Designing a nanobody against an Actinokineospora DUF3558 protein

The target is a DUF3558 domain-containing protein from Actinokineospora.

Target sequence: MSTTATTPVAAIDPCEWLPDSVVRELEITTPARPKKLKAGASCRWRAEKPVIADSFSIDITYYQDRGLTDFKGDQPRTPVRVGQHEGFQTLDDSKTGCVVALGLTDTSSVDIYVLGGPESQWCATANTVANQVESKVP

Starting nanobody, numbered sequentially rather than by an antibody scheme: EVQLLESGGGEVQPGGSLRLSCAASGFLISSDFMHWYRQAPGKQREWVSTILDDGSTIYAESVKGRFTISRDNAKNTLYLQMSSLRAEDTAVYYCARMDVGDYRIKVWGQGTLVTVKP

Predicted structure:
Amino acid sequence: MSTTATTPVAAIDPCEWLPDSVVRELEITTPARPKKLKAGASCRWRAEKPVIADSFSIDITYYQDRGLTDFKGDQPRTPVRVGQHEGFQTLDDSKTGCVVALGLTDTSSVDIYVLGGPESQWCATANTVANQVESKVP
Amino acid sequence: EVQLLESGGGEVQPGGSLRLSCAASGFLISSDFMHWYRQAPGKQREWVSTILDDGSTIYAESVKGRFTISRDNAKNTLYLQMSSLRAEDTAVYYCARMDVGDYRIKVWGQGTLVTVKP
């Protein structure tokens, strides 16, 4: 006779996705800071630099009910592929940062959003983070 | 109805200081990203600073070390403290609200003029 009781799967937590090696490489200075959203779960890291204009934040947000086609940003999108995940990169309206959005299913997705720091690094850092976390996304 | 109303602009000598205010209504400024922008005569509007929903701040290179963004959540008011002002800081200053999650600016203020005398 088989046993059917199981422990519930742990809740999705993007704060567990960024490897310690990447935290060190990016010179992250704060602990991971989780945030619940109406439509997902998010985590924020910051690199606070001596030159304040070089400081930046990284938000990784899992959307359980929002696929790529639901993305509402207005800026031009450049297709990307990260591992087996298709997506795009785009700027925010404020042109303060870059989003790499990855499709997980038709109705779920992940955004990697890097805000602040040198403009030349926004999308580069977002893509670096995306490549480091893609194996951990659901 | 969501509205943003800037104030505190004026004329100032080089090296001087001003504090701009942006009174928000219809939403909580702590729930979204709030920005300061400026537009100098004949130029495109440029980003100055952002305060994130958790209170973290970021700044444009051109204002680093001279400007400080802050907010008072009880008054629902965003601030920009400007110091060491230069002629190139002359501009109309705008606050703006960007929605977390869709990366779009939803609301602009009407602007307040800052003039730094040559």
């Amino acid at each position: 006779m088989s046993t059917t009781a199981t422990t519930p799967v742990a809740a999705i937590d993007p704060c567990e996705w960024l490897p310690d090696s990447v935290v060190r490489e990016l010179e992250i200075t704060t602990p991971a800071r989780p945030k619940k959203l109406k439509a997902g779960a998010s985590c924020r890291w910051r690199a606070e630099k001596p030159v304040i204009a070089d400081s930046f934040s990284i938000d990784i947000t899992y959307y359980q009910d929002r696929g790529l086609t639901d993305f509402k940003g207005d800026q031009p999108r450049t297709p990307v592929r990260v591992g087996q995940h298709e997506g795009f990169q785009t700027l925010d309206d404020s042109k303060t940062g870059c989003v790499v959005a990855l499709g997980l299913t038709d109705t779920s997705s992940v955004d990697i959003y890097v805000l602040g720091g040198p403009e030349s690094q926004w999308c580069a850092t977002a893509n670096t983070v995306a490549n480091q976390v893609e194996s951990k996304v659901p | 109805e969501v509205q943003l109303l800037e104030s505190g602009g004026g004329e100032v000598q080089p090296g001087g200081s001003l504090r701009l205010s942006c009174a928000a209504s219809g939403f909580l400024i702590s729930s979204d990203f709030m920005h300061w922008y400026r537009q100098a005569p004949g130029k495109q509007r440029e980003w100055v600073s952002t305060i994130l929903d958790d209170g973290s701040t970021i700044y444009a290179e051109s204002v680093k070390g001279r400007f400080t963004i802050s907010r008072d959540n009880a008054k629902n008011t965003l601030y920009l403290q400007m110091s060491s002002l230069r002629a190139e800081d002359t501009a109309v200053y705008y606050c703006a609200r960007m929605d977390v999650g869709d990366y779009r600016i939803k609301v602009w203020g009407q602007g307040t003029l800052v003039t730094v005398k040559p």

All structures and binding effects described here are computed predictions, not measurements.

Q: What happens with isoleucine in place of Leu52 in the binder's CDR2, and leucine in place of both Tyr103 and Arg104 in CDR3?

A: Predicted binding is far weaker than for the starting design, our reference. There, Tyr103 lies against target Phe71, Val99 and Tyr113 and hydrogen-bonds to Asp111, while Arg104 pairs with target Asp74. Leucine can make neither polar link, a plausible cause, but the new design cannot be placed reliably on the target.

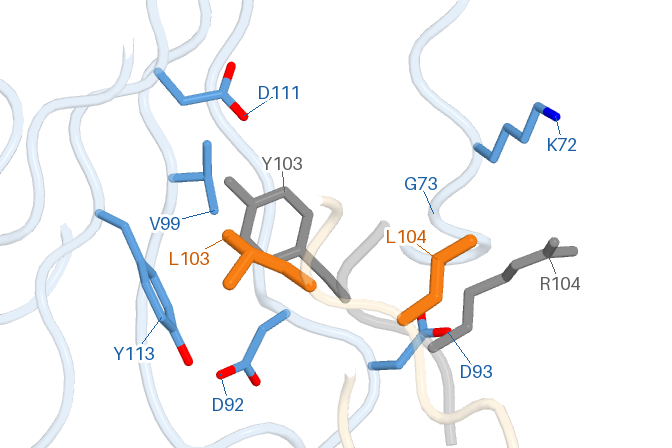
Leucine in place of Tyr103 and Arg104 near target Asp93, Asp111 and Tyr113, with old side chains gray, new ones orange and target residues blue. Here and below, any dashes link polar atoms that lie close in one sampled model; only those that persist from model to model count as bonds in the text.

Q: What about proline in place of Ile58 in CDR2, with asparagine in place of both Asp102 and Tyr103?

A: Predicted binding is greatly reduced, and no dependable complex emerges. Ile58 normally rests on target Leu115 and Gly116, and Asp102 on target Lys72. Proline may distort the backbone, and asparagine probably cannot fill the space of the Tyr103 ring.

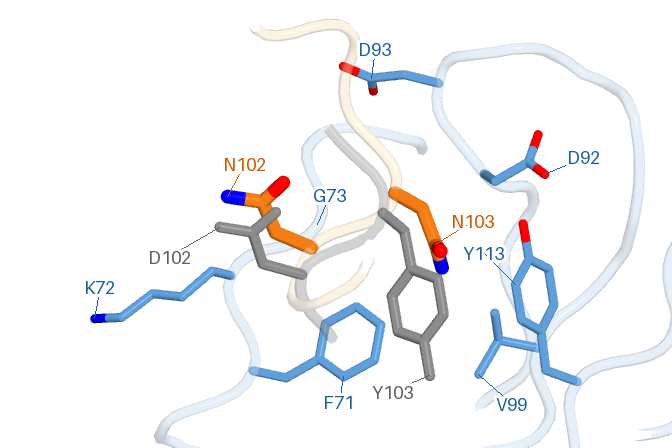
Asparagine in place of Asp102 and Tyr103, overlaid on the reference pose near target Phe71, Lys72 and Tyr113.

Q: How does a design fare with methionine in place of Phe33 in CDR1, phenylalanine in place of Leu52 and serine in place of Ile105 in CDR3?

A: The combination is predicted to be very damaging. In the reference, Phe33 and Leu52 both touch target Leu115, and Ile105 meets target Asp93. Reshaping these hydrophobic side chains may spoil the fit, though the new arrangement is too uncertain to tell.

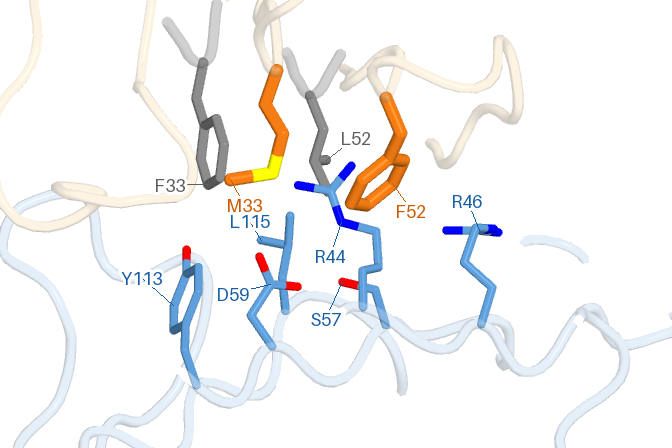
Phenylalanine in place of Leu52 and methionine in place of Phe33, near target Arg44, Tyr113 and Leu115.

Q: And isoleucine in place of Asp54 in CDR2, serine in place of Asp102 and phenylalanine in place of Tyr103?

A: Predicted binding is much weaker, with no settled orientation. Isoleucine cannot reproduce the salt bridges from binder Asp54 to target Arg33 and Arg44, and phenylalanine lacks the hydroxyl for bonding to target Asp111. Either loss could matter.

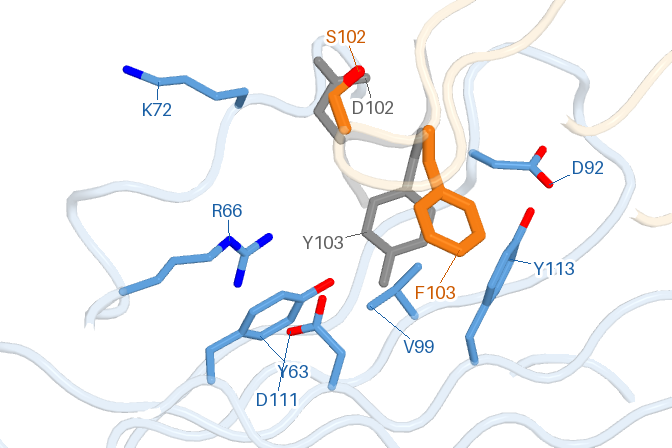
Phenylalanine in place of Tyr103 and serine in place of Asp102, overlaid on the reference pose near target Lys72 and Asp111.

Q: What if CDR2 carries asparagine in place of Thr50 and tyrosine in place of both Asp53 and Thr57?

A: Predicted binding is sharply reduced. Tyr53 still touches target Lys35 and Arg44 but forfeits the salt bridges to them, and position 57 loses its backbone hydrogen bond to target Arg46. Position 50 stays peripheral. This basic patch seems to prefer an acidic partner.

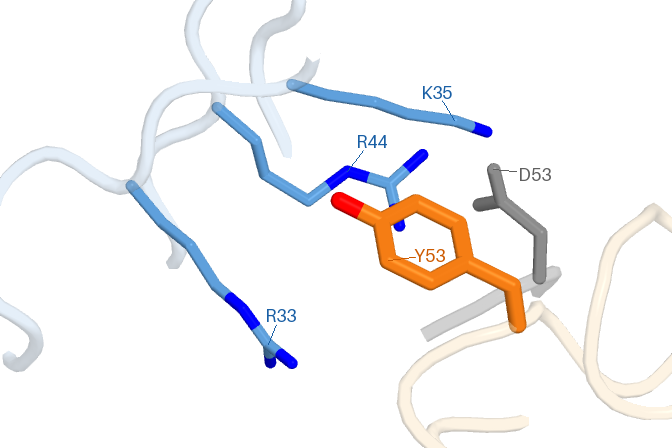
Tyrosine in place of Asp53, beside target Arg33, Lys35 and Arg44.

Q: Within CDR3, what follows from isoleucine in place of Met98, glutamine in place of Asp102 and tyrosine in place of Arg104?

A: Predicted binding is weaker. Position 98 shifts from target Asp92 to Ser94, and Gln102 loses the backbone bond to target Gly73. Tyr104 only grazes target Asp93 and has no charge to offer Asp74, so the loop probably sits more loosely.

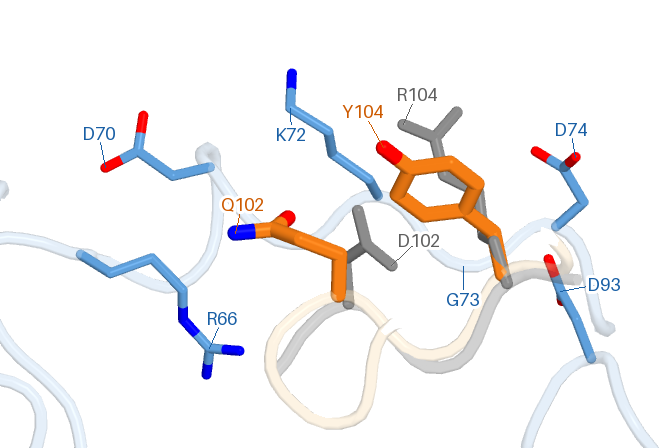
Tyrosine in place of Arg104 and glutamine in place of Asp102, near target Lys72, Gly73 and Asp74.

Q: What do glutamate in place of Asp54, glycine in place of Ser56 and aspartate in place of Ile58 do in CDR2?

A: They are predicted to be highly damaging. Glu54 trades target Arg33 for Lys35, and Gly56 lets go of target Arg46. Asp58 forms a salt bridge with that arginine but leaves target Leu115 and Gly116. A new charge pair apparently cannot offset the lost packing.

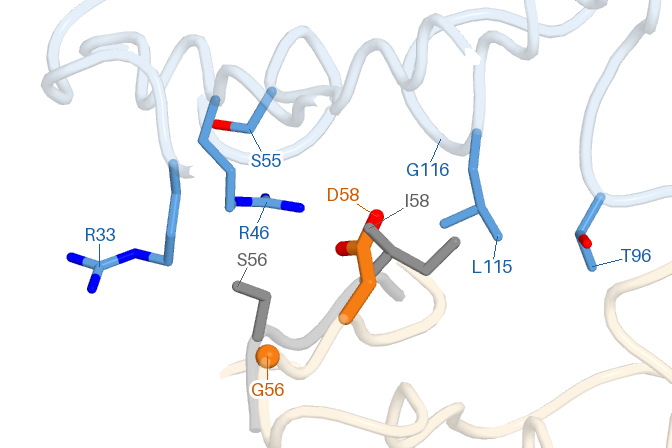
Aspartate in place of Ile58 and glycine in place of Ser56, near target Arg46, Leu115 and Gly116.

Q: How about arginine in place of Ser56, aspartate in place of Tyr59 in CDR2 and isoleucine in place of Arg104?

A: Predicted binding is reduced. Arg56 brings a positive charge up to target Arg46, Asp59 gives up the tyrosine's contact with target Ile52, and Ile104 cannot pair with target Asp74. Repulsion and lost attraction may both contribute.

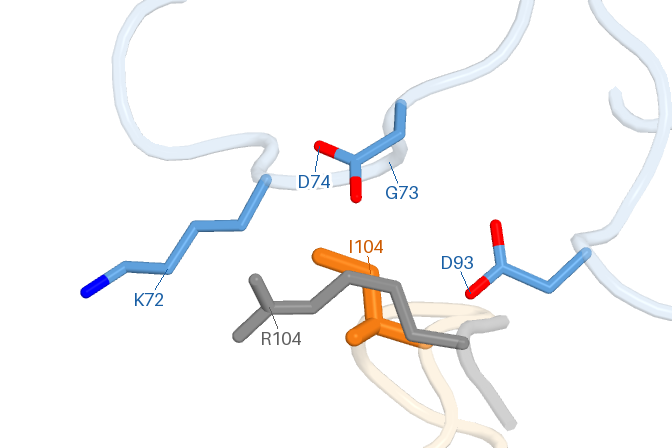
Isoleucine in place of Arg104, near target Lys72, Asp74 and Asp93.

Q: What comes of asparagine in place of Ser56, leucine in place of Ile58 and aspartate in place of Gly101 in CDR3?

A: These substitutions are predicted to be tolerated, without a clear gain, so the reference stays. Asn56 and Leu58 keep their predecessors' partners, as similar side chains often do. Asp101 retains the backbone bond to target Arg66 and adds a hydrogen bond to Tyr63, while binder Leu52 slips off target Arg44.

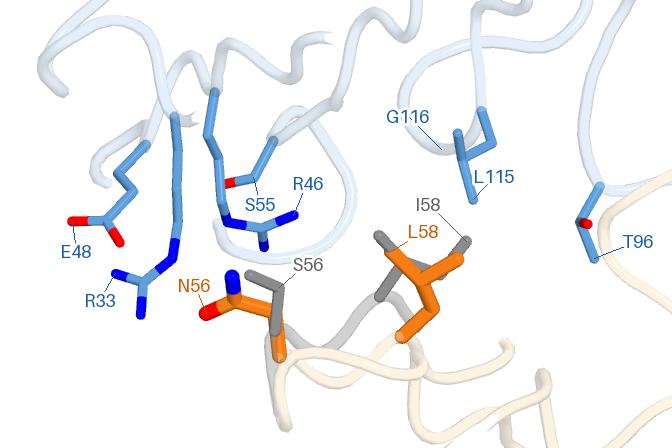
Leucine in place of Ile58 and asparagine in place of Ser56, near target Arg46, Leu115 and Gly116.

Q: What would you expect from isoleucine in place of Thr57, lysine in place of Arg104 and leucine in place of Ile105?

A: Predicted binding is essentially unchanged, and nothing is carried forward. Lys104 preserves the salt bridge to target Asp74, and Leu105 the backbone bond to target Asp93. Position 57 loses its bond to target Arg46, which therefore looks dispensable here.

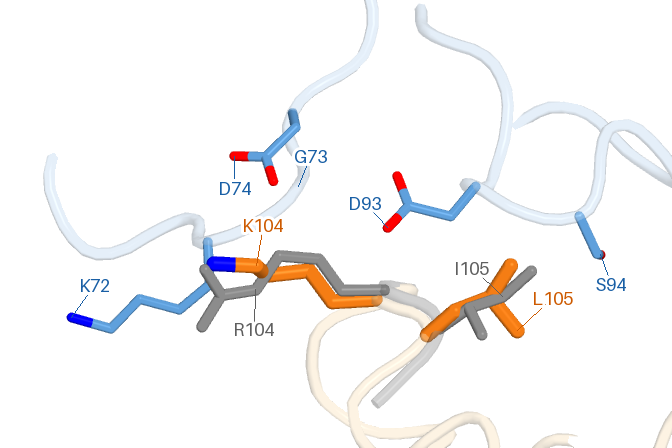
Lysine in place of Arg104 and leucine in place of Ile105, near target Asp74, Asp93 and Ser94.

Q: What if the binder has tyrosine in place of Phe33, glutamate in place of Asp54 and aspartate in place of Ser56?

A: Predicted binding is weaker. Tyr33 adds hydrogen bonds to target Arg44 and Asp59, and Asp56 stays against target Arg46. Glu54, however, again misses target Arg33, suggesting that the shorter aspartate positions its charge better.

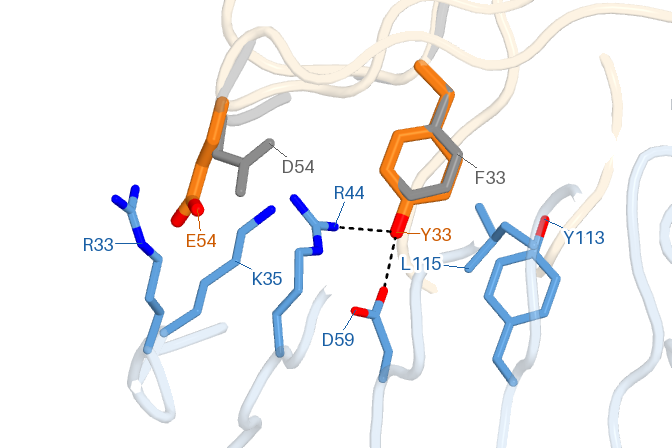
Tyrosine in place of Phe33 and glutamate in place of Asp54, near target Arg33, Arg44 and Asp59.

Q: And with leucine in place of Phe33, arginine in place of Asp54 and threonine in place of Tyr103?

A: Predicted binding is far weaker, and there is no trustworthy complex to inspect. Arg54 would presumably face repulsion from target Arg33 and Arg44, while the other substitutions remove rings that lie against target Tyr113.

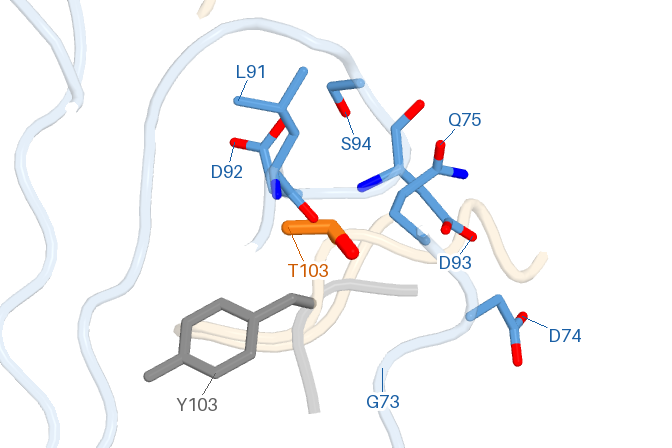
Threonine in place of Tyr103, overlaid on the reference pose near target Asp92, Asp93 and Ser94.

Q: What results from tyrosine in place of Ile58 and lysine in place of both Gly101 and Arg104?

A: Predicted binding is stronger, and this design becomes the reference. Tyr58 keeps target Leu115 and Gly116, reaches Phe56 and hydrogen-bonds to Arg46 and Ser57. Lys101 lays a side chain along target Tyr63 and Arg66, where glycine has none, and pairs with Asp65. Lys104 still bridges to target Asp74. The added contacts plausibly explain the gain, though no substitution is tested alone.

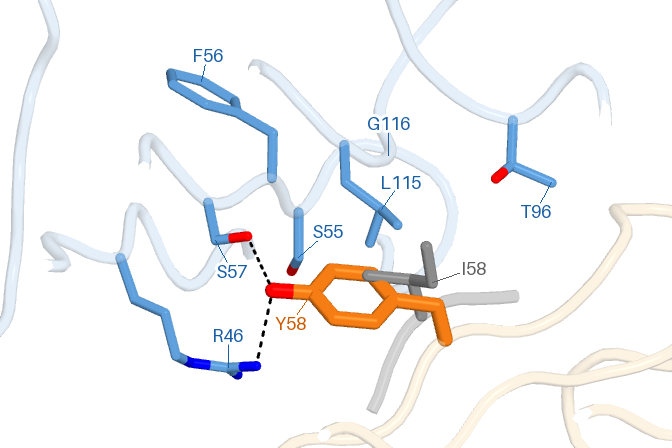
Tyrosine in place of Ile58, near target Arg46, Phe56, Ser57 and Leu115.

Q: From this reference, what do leucine in place of Val100, aspartate in place of Lys101 and arginine in place of Lys104 do in CDR3?

A: Predicted binding is reduced. Asp101 keeps the backbone bond to target Arg66 but loses the lysine's packing and salt bridge. Leu100 makes only glancing contact, and Arg104 still pairs with target Asp74. Binder His35 and Tyr37 also lose hydrogen bonds to target Ser94, so the cost may be spread out.

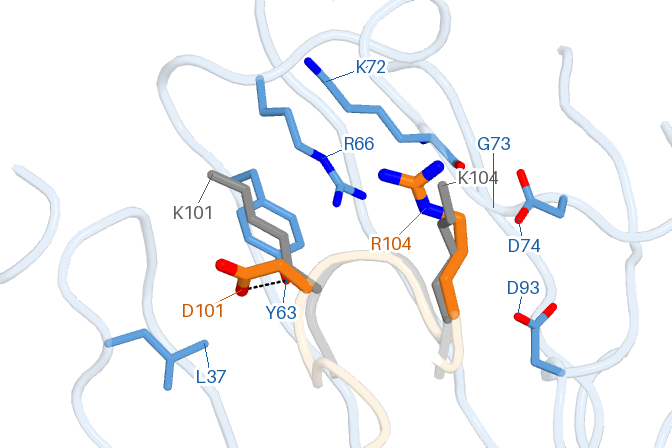
Arginine in place of Lys104 and aspartate in place of Lys101, near target Tyr63, Arg66 and Asp74.

Q: What about asparagine in place of Tyr58, phenylalanine in place of Met98 and tyrosine in place of Lys101?

A: The set is predicted to be advantageous and is carried forward as the reference. Phe98 extends methionine's contact with target Asp92 to Ser94 and Tyr113. Tyr101 rests on target Tyr63 and Arg66 without the salt bridge, and Asn58 covers less surface but still hydrogen-bonds to target Arg46. Aromatic packing in CDR3 may outweigh the losses.

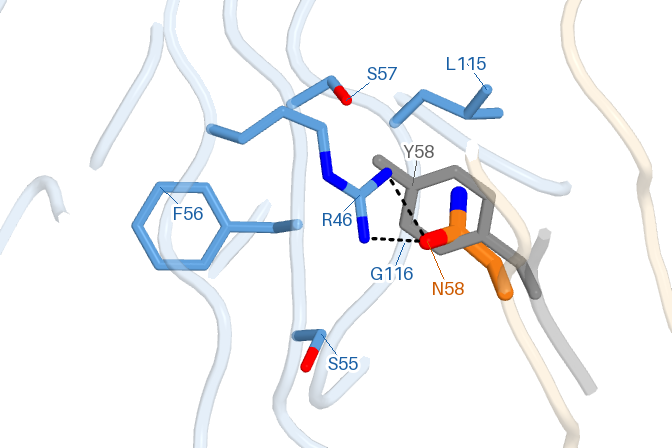
Asparagine in place of Tyr58, near target Arg46, Leu115 and Gly116.

Q: How does that design respond to aspartate in place of Phe98, leucine in place of Val100 and threonine in place of Ile105?

A: Its predicted binding is greatly reduced. Asp98 hydrogen-bonds to target Ser94 but surrenders the ring's packing, and its charge may sit poorly near target Asp92. Leu100 stays on target Tyr113, Thr105 leaves target Ser94, and Tyr101 loses its hold on target Tyr63 and Arg66, suggesting that the loop shifts.

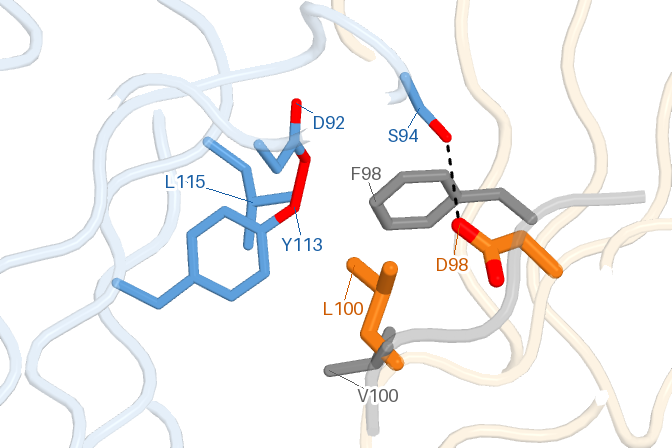
Leucine in place of Val100 and aspartate in place of Phe98, near target Asp92, Ser94 and Tyr113.

Q: What happens with aspartate in place of Leu52, leucine in place of Val100 and lysine in place of Tyr101?

A: Predicted binding is much weaker. Asp52 gains a salt bridge to target Arg44 but leaves Leu115, and binder Asp53 loses its own bridge to that arginine. Lys101 no longer packs against target Arg66, though the backbone bond survives. Leu100 still meets target Tyr113, while binder His35 loses its bond to target Ser94.

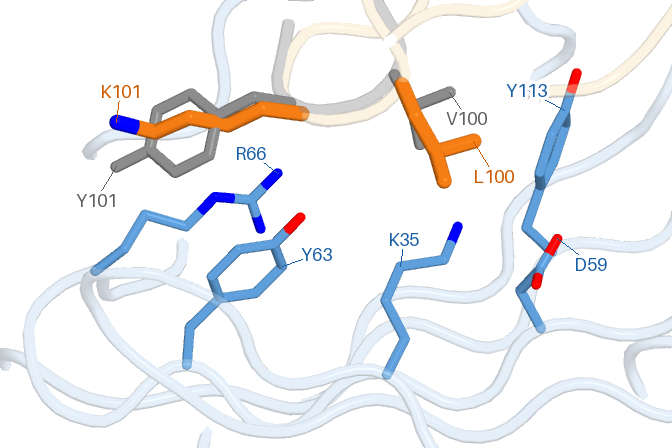
Lysine in place of Tyr101 and leucine in place of Val100, near target Tyr63, Arg66 and Tyr113.

Q: What if aspartate in place of Leu52 and lysine in place of Tyr101 come with asparagine in place of Ser56?

A: Predicted binding is about unchanged, and the reference stands. Asp52 and Lys101 behave as before, Asn56 stays on target Arg46, and binder Asp54 gains a bridge to target Lys35. Either Leu100 harms the previous design or Asn56 compensates here. Every design with Leu100 fares worse, which favors the first reading, although its own contacts do not show why.

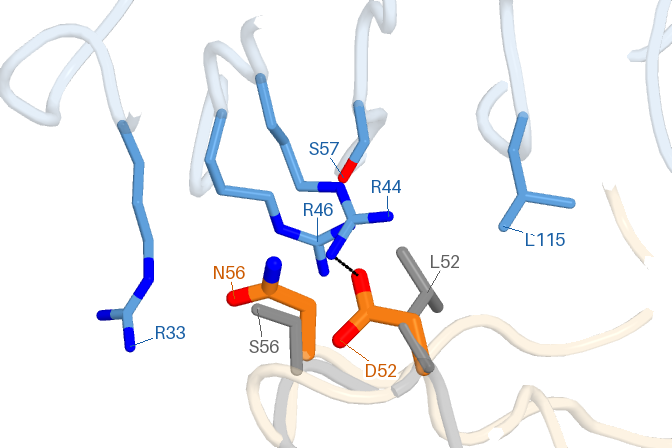
Aspartate in place of Leu52 and asparagine in place of Ser56, near target Arg44, Arg46 and Leu115.

The best design has asparagine in place of Ile58, phenylalanine in place of Met98, tyrosine in place of Gly101 and lysine in place of Arg104. Its interface is modelled with confidence, and its predicted binding is far stronger than at the start.

Final sequence: EVQLLESGGGEVQPGGSLRLSCAASGFLISSDFMHWYRQAPGKQREWVSTILDDGSTNYAESVKGRFTISRDNAKNTLYLQMSSLRAEDTAVYYCARFDVYDYKIKVWGQGTLVTVKP

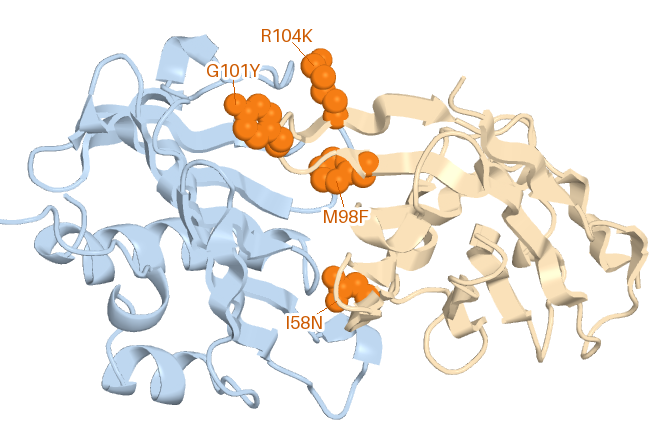
The final complex, with the target pale blue, the binder pale orange and side chains that differ from the start as orange spheres.

What, then, does this target want? Because substitutions come in groups, each preference is an inference. In CDR3, the predictions favor keeping Tyr103, which combines hydrophobic packing with a hydrogen bond to target Asp111; every design replacing it fares far worse. They also favor lysine or arginine at 104 for target Asp74, an aromatic ring at 98, valine at 100, a side chain at 101 that can lie along target Tyr63 and Arg66, and isoleucine or leucine at 105.

In CDR2, they favor aspartates at 53 and 54 facing target Arg33, Lys35 and Arg44. Binder Phe33 and Leu52 cover target Leu115, although aspartate at 52 is tolerated in one setting. Position 58 accepts several uncharged side chains, and in both improved designs it hydrogen-bonds to target Arg46. The predictions argue against arginine facing the target's arginines, proline at 58, leucine at 100, and aspartate at 58 or 98, where a new polar contact comes at the cost of packing.